# Shaping a minibinder against a HicB family protein

The target is a HicB family protein from Cyanophyceae.

Target sequence: MKLSIELDTEEDGRFIAAVPEIPGVLVYGFTQQEAIAKAQALALRVLAEQVEHGEATQQLLTLFRLPPELATESIASTST

Starting binder: MSEEERERLLRRLRVLEEQYEHMLEYKDRRFERYRKAGTEEAMEKIRNFLNQMEYVDEKIKKVEKELQ

Predicted starting complex, target first:
């Protein structure tokens, strides 16, 4: 799973950073770094809520490698 | 409902409301520009964004109902 940062400028001189893969992750900042950091932080909070409430995508859940006893047997036998 | 479950629901609601507030600000700042452009690409962006706002709003309503 790979999330994108899109960056743009508003007419008032602020920057807007977005994570287009996640609805509603659009954040303003006074610098590019501030906007990017805020968008990344919001994206992580949104994803954390999705995991906690059983709404996470399979791609998100597979960011983690489960303990071997919880993994499927066929996959564990063919990879190292 | 337990206090822990209520706290989890309130935390979820705060994140969803933050998403929606950011989307409202973006809509207020950008949609007039897209409407004036009038291209099919601009109108598709408006439709997609409104669909995303409704998706977030539906999640807010669901959490609010669970908190009742």
């Amino acid at each position: 799973m790979k999330l994108s940062i899109e960056l743009d400028t508003e007419e008032d001189g602020r920057f807007i950073a977005a994570v287009p893969e996640i609805p509603g992750v659009l954040v303003y900042g006074f610098t590019q770094q501030e906007a990017i950091a805020k968008a990344q932080a919001l994206a992580l909070r949104v994803l954390a809520e999705q995991v906690e409430h059983g709404e996470a995508t399979q791609q998100l859940l597979t960011l983690f490698r489960l303990p071997p006893e919880l993994a499927t047997e066929s996959i564990a036998s063919t990879s190292t | 409902m337990s206090e822990e479950e209520r706290e989890r629901l309130l935390r979820r609601l705060r994140v969803l409301e933050e998403q929606y507030e950011h989307m409202l600000e973006y809509k207020d700042r950008r949609f007039e520009r897209y409407r004036k452009a009038g291209t099919e690409e601009a109108m598709e962006k408006i439709r997609n964004f409104l669909n995303q706002m409704e998706y977030v709003d539906e999640k807010i309503k669901k959490v609010e109902k669970e908190l009742q």

Every structure and binding outcome described here is a computational prediction, not a measurement.

## The charged face of the first helix

In the binder's first helix, Arg8 grazes target Glu49 and His53, while Arg29 forms salt bridges with target Glu10 and Asp12. With Arg8 to Glu and Arg29 to Tyr, is predicted binding weaker or stronger?

Neither, so the starting binder remains the working design. Glu8 hydrogen-bonds to target His53, and Tyr29 to target Arg14. These gains may offset the lost bridges and Glu8's closeness to the target's negative Glu52.

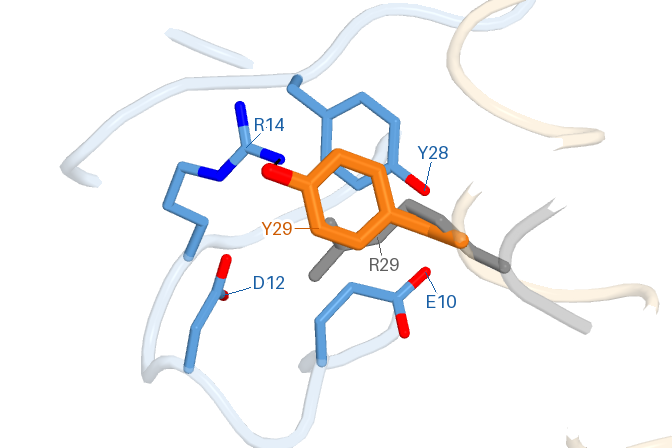
Arg29 to Tyr, with the old side chain gray, the new one orange, and target Glu10, Asp12, Arg14 and Tyr28 blue. These views use one predicted model apiece and draw its polar contacts as dashes; the text follows the consensus of the predictions, so the two can differ.

Binder Arg12 pairs with target Glu55, and Glu18 with target Arg45. Is Arg12 to Gln plus Glu18 to Pro an upgrade?

No, a predicted downgrade. Gln12 hydrogen-bonds to target His53, but both salt bridges disappear. Proline, which lacks a backbone amide hydrogen, may also distort the helix.

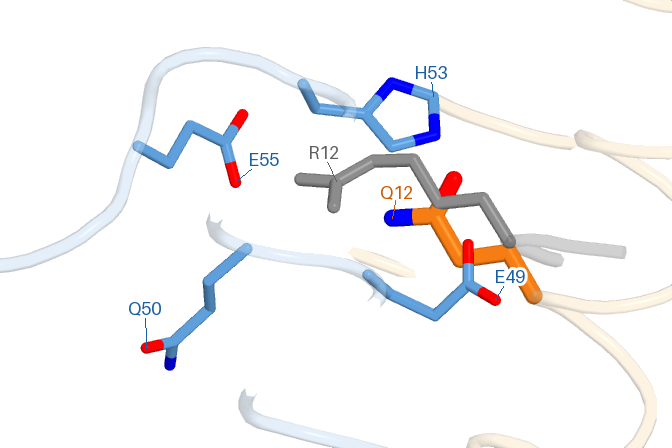
Arg12 to Gln, beside target Glu49, His53 and Glu55.

Binder Gln19 hydrogen-bonds to the backbone of target Pro23, Tyr26 rests on target Ile16 and Leu26, and Arg29 and Arg30 share target Glu10. Do Gln19 to Ile, Tyr26 to Trp, Arg29 to Lys and Arg30 to Lys leave binding intact?

No, they severely impair predicted binding. The binder cannot be placed reliably, so contacts offer no explanation.

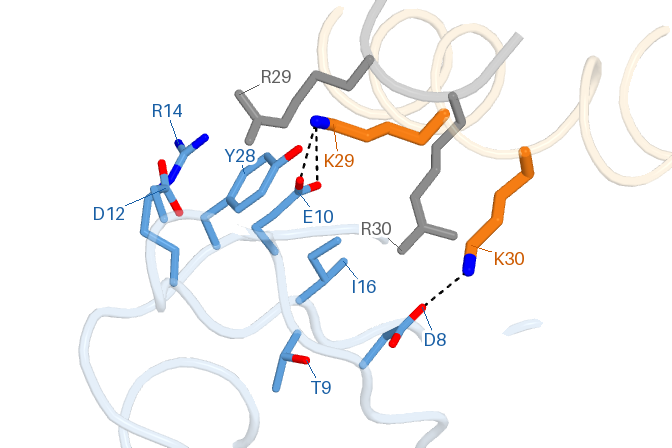
Arg29 to Lys and Arg30 to Lys, with target Asp8, Glu10 and Asp12.

Binder Arg33 also bridges to target Glu10. What verdict describes the predicted effect of Arg33 to Lys?

None, and the mutation is not kept. Lys33 makes no lasting contact, suggesting that this bridge is dispensable.

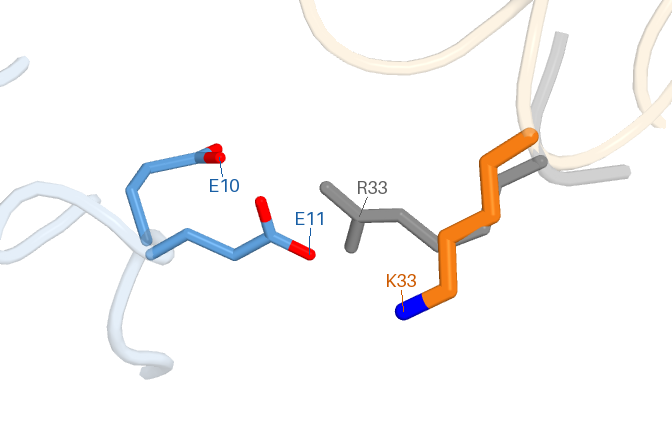
Arg33 to Lys, near target Glu10 and Glu11.

Binder Arg11 pairs with target Glu49 and Glu52, Gln19 bonds to target Pro23, and Arg29 and Arg33 reach target Glu10. Is binding weaker or stronger with Arg11 to Tyr, Gln19 to Ser, Arg29 to Tyr and Arg33 to Asn?

Much weaker, by prediction. No dependable bound arrangement emerges, though removing three positive charges that face acidic residues is a plausible cause.

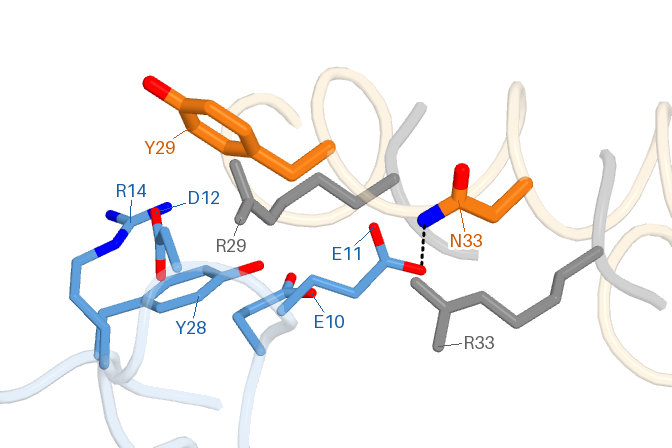
Arg29 to Tyr and Arg33 to Asn, with target Glu10, Asp12 and Tyr28.

## Along the target's helix and neighboring strand

Binder Arg12 meets target His53 and Glu55, while His22 hydrogen-bonds to the backbone of target Leu26. Is Arg12 to Tyr with His22 to Asn an upgrade?

Yes, a predicted upgrade, and both mutations enter the working design. Tyr12 lies against target Glu49, His53 and Glu55, hydrogen-bonding to the last. Asn22 keeps the backbone bond and also nestles against Leu26. The ring's broad contact may help, but neither mutation is tested alone.

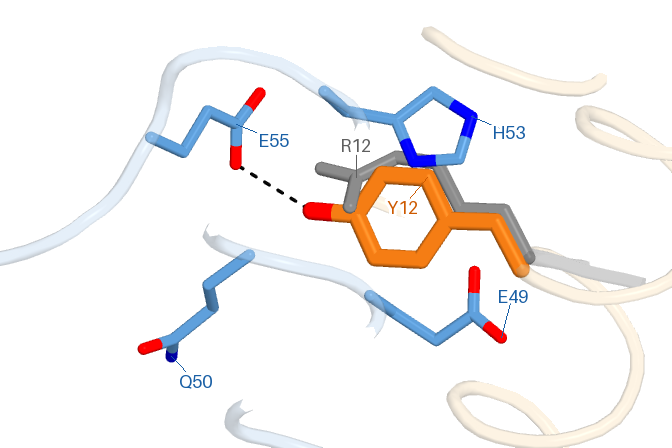
Arg12 to Tyr, among target Glu49, His53 and Glu55.

Binder Tyr12 now spans those three target residues, and Met23 touches target Gly24. Do Tyr12 to Gln and Met23 to Leu leave binding intact?

No, they impair modelled binding. Leu23 still touches Gly24, whereas Gln12 bonds to target His53 and loses Glu55. The missing ring seems the likelier cause.

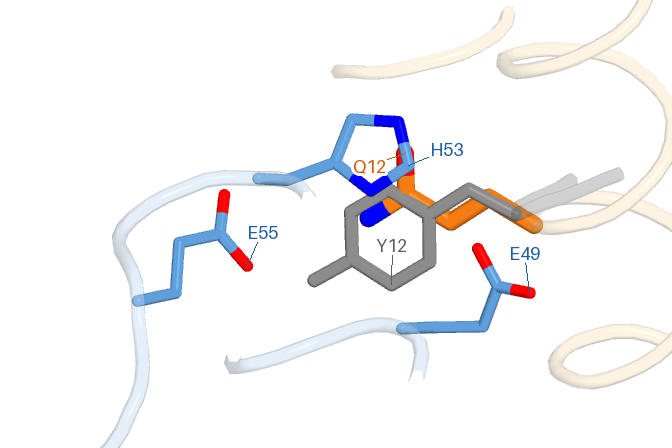
Tyr12 to Gln, with target Glu49, His53 and Glu55.

Binder Glu18 leans on target Leu42 and pairs with target Arg45, while Tyr55, in the second helix, brushes target Pro23. What is predicted for Glu18 to Lys with Tyr55 to Lys?

Decline, and a steep one. Lys18 only skims Leu42, and Lys55 finds no stable partner. Swapping an acid for a positive charge near Arg45 probably costs the most.

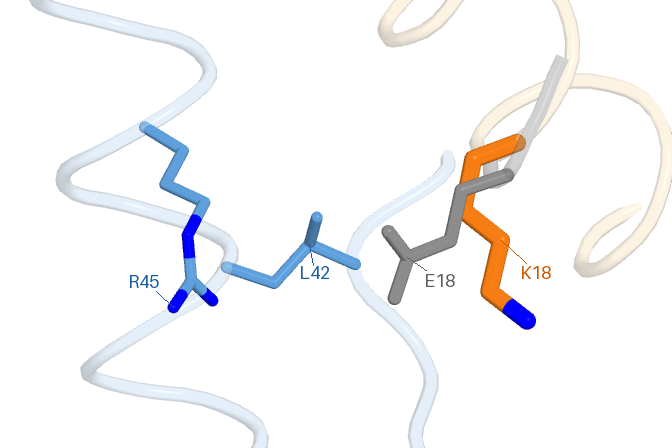
Glu18 to Lys, near target Leu42 and Arg45.

Binder Glu18 holds target Arg45, and Asn22 bonds to target Leu26. Is binding weaker or stronger with Glu18 to Pro and Asn22 to Tyr?

Far weaker, the prediction says. Pro18 loses contact, and Tyr22 covers target Leu26, Val27 and Tyr28 without the backbone bond. Extra packing apparently cannot make up for two lost polar links and a proline in the helix.

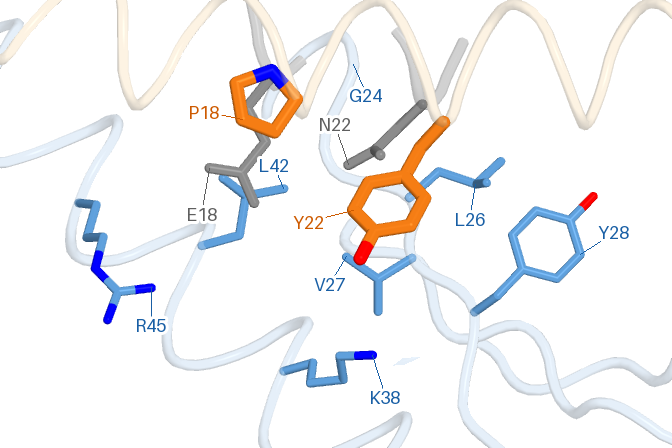
Asn22 to Tyr and Glu18 to Pro, with target Leu26, Tyr28, Leu42 and Arg45.

## The ends and outskirts of the interface

Binder Arg30 forms salt bridges with target Asp8 and Glu10. Is Arg30 to His an upgrade?

Yes, a computed upgrade, and it is carried forward. His30 hydrogen-bonds to Glu10. Binder Arg29 gains a bridge to Glu10 and a bond to target Tyr28, and Asn22 adds one to the backbone of target Gly24. A smaller, mostly neutral side chain may let its neighbors settle better.

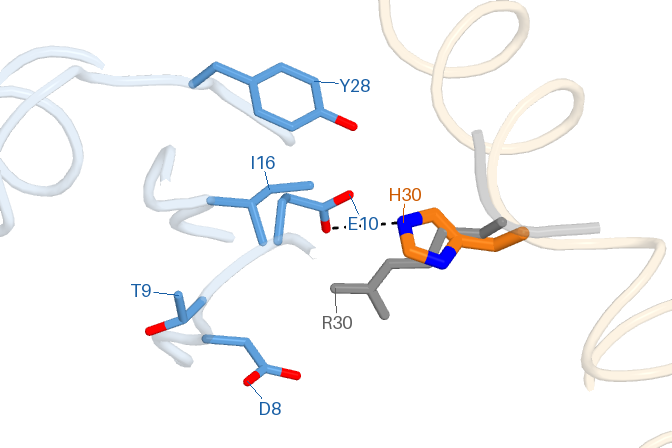
Arg30 to His, beside target Asp8, Glu10 and Tyr28.

In the working design, Arg8 touches target Glu52, Leu9 grazes target His53, Met23 meets target Pro23 and Gly24, and Lys65 has no regular partner. Do Arg8 to Met, Leu9 to Tyr, Met23 to Leu and Lys65 to Arg leave binding intact?

Yes, and they improve it in the prediction, so all four stay. Met8 and Tyr9 both press against His53, to which Met8's backbone also hydrogen-bonds. Leu23 retains Gly24, and Arg65 remains unengaged. Enclosing His53 may explain the gain, though this round isolates no single mutation.

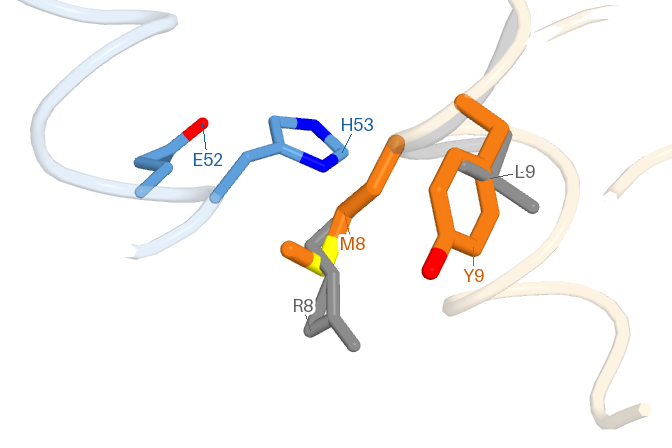
Arg8 to Met and Leu9 to Tyr, with target Glu52 and His53.

Binder Lys27 and Asp57 make no sustained contact with the target. What word sums up the predicted effect of Lys27 to Ala with Asp57 to Ala?

None, and the working design stands. The alanines do not engage the target either, which is probably why little changes.

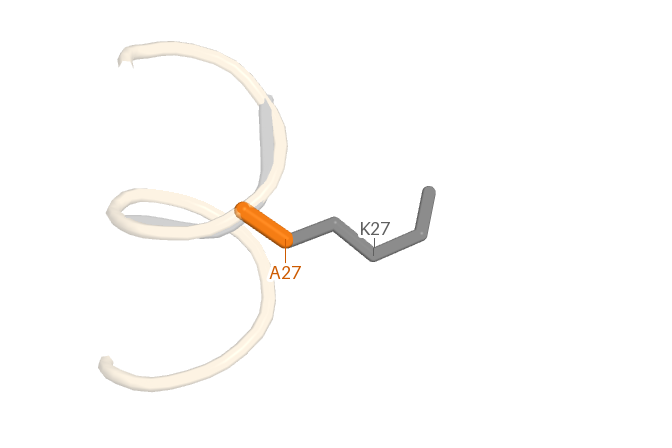
Lys27 to Ala, with no target residue close enough to draw.

Binder Phe31 likewise lacks a steady partner on the target. Is binding weaker or stronger with Phe31 to Tyr?

Neither, as modelled, so Phe31 stays. Tyr31 gains no contact, and binder Phe49 slips off target Leu26 at no apparent cost.

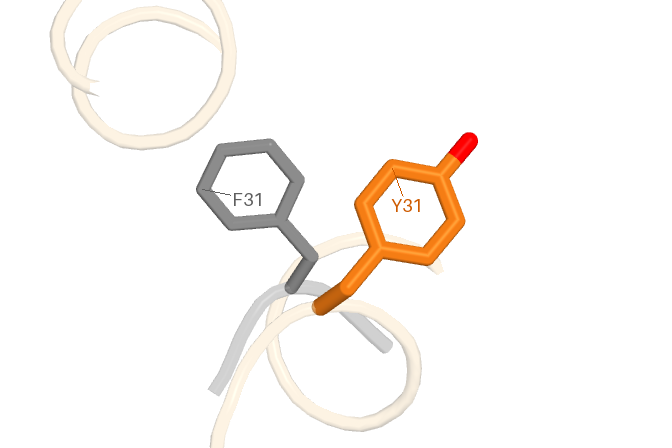
Phe31 to Tyr, with no target residue near enough to show.

## Where both helices meet the target

Binder Arg11 pairs with target Glu52, Tyr12 bonds to target Glu55, Gln52 bonds to target Gly24, and Val56 brushes target Pro23. Is the combination of Arg11 to Tyr, Tyr12 to His, Gln52 to Tyr and Val56 to Ile an upgrade?

No, a large predicted downgrade. The new rings all touch the target, and His12 bonds to target Glu49, but Ile56 loses contact. Those three original polar links vanish, along with backbone-mediated bonds from binder Met8, Gln19 and Asn22. Their combined loss probably outweighs the new packing.

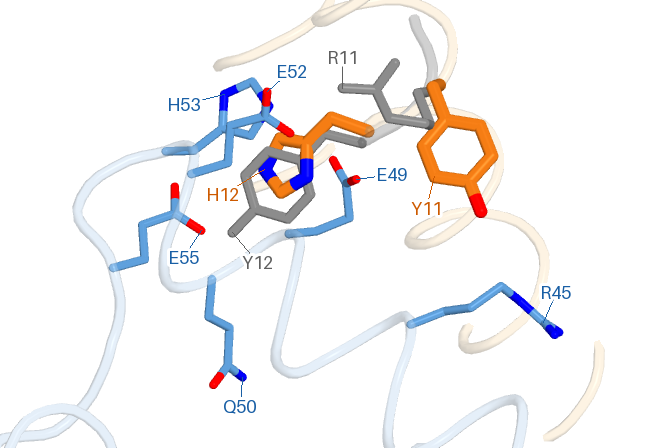
Tyr12 to His and Arg11 to Tyr, with target Glu49, Glu52, His53 and Glu55.

Binder Tyr9 and Tyr12 lie against target His53, while Gln19 and Gln52 bond to the target's loop backbone at Pro23 and Gly24. Do Tyr9 to Gln, Tyr12 to Arg, Gln19 to Trp and Gln52 to Ile leave binding intact?

No, they are predicted to impair it badly. Arg12 pairs with target Glu49, and Trp19 bonds to Gly24 and reaches target Leu42. However, Gln9 and Arg12 both leave His53, and Ile52 merely rests on Pro23. Uncovering His53 and rearranging the loop bonds may both contribute.

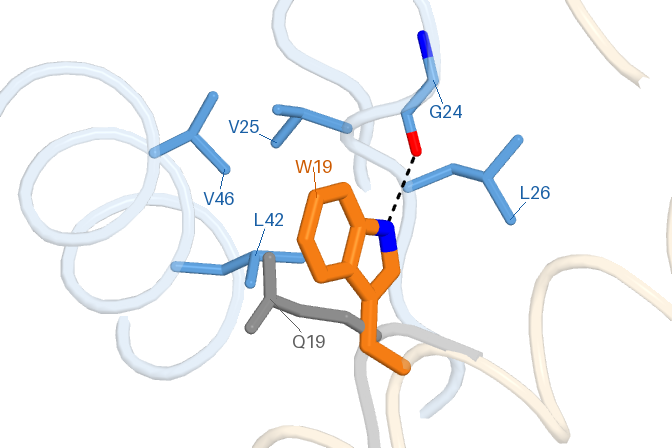
Gln19 to Trp, with the old binder laid onto the new pose, near target Gly24, Leu42 and Val46.

Binder Arg11, Arg29 and Lys59 bridge to target Glu52, Glu10 and Glu55 respectively, and Val15 sits on target Val46 and Glu49. What is predicted for Arg11 to Glu, Val15 to Thr, Arg29 to Asn and Lys59 to Ser?

Decline, by a wide margin. Thr15 still fits and Asn29 hydrogen-bonds to target Glu10 and Tyr28, but the salt bridges are gone and Glu11 faces target Glu49. Poorer charge matching is the likely reason.

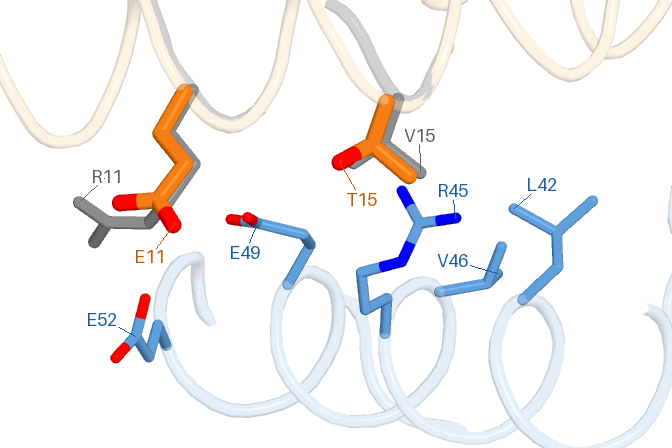
Val15 to Thr and Arg11 to Glu, with target Arg45, Val46, Glu49 and Glu52.

## The whole interface

The best design carries Arg8 to Met, Leu9 to Tyr, Arg12 to Tyr, His22 to Asn, Met23 to Leu, Arg30 to His and Lys65 to Arg. It is predicted to bind far better than the starting binder, through a confidently modelled interface.

Final binder: MSEEEREMYLRYLRVLEEQYENLLEYKDRHFERYRKAGTEEAMEKIRNFLNQMEYVDEKIKKVERELQ

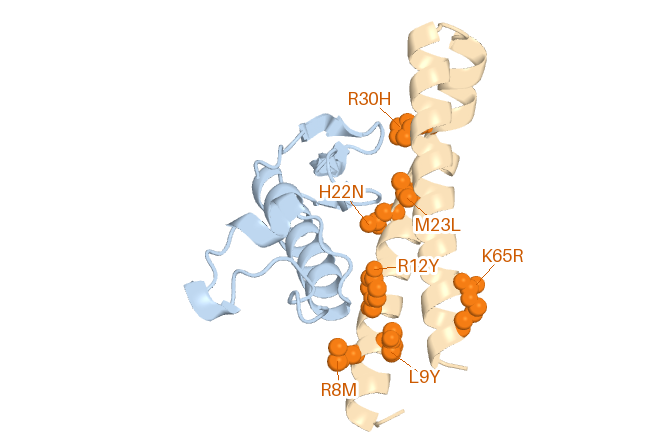
The final complex, with the target pale blue, the binder pale orange and side chains that differ from the start as orange spheres.

What does this target want from a binder?

The predictions favor broad packing around target His53, supplied by binder Met8, Tyr9 and Tyr12. Further along the helix, they favor an acid at binder position 18 facing target Arg45, and a histidine at 30 beside target Glu10. Amide side chains at binder positions 19, 22 and 52 suit the target backbone at Pro23, Gly24 and Leu26. Binder Val15 and Tyr26 cover hydrophobic patches, while positive charges at 11, 29 and 59 meet target acids.

The predictions argue against proline or lysine at binder position 18, glutamine at 12, and giving up several polar links at once, although this evidence comes from combined mutations. The substitutions tried at binder positions 27, 31, 33 and 57 make little predicted difference.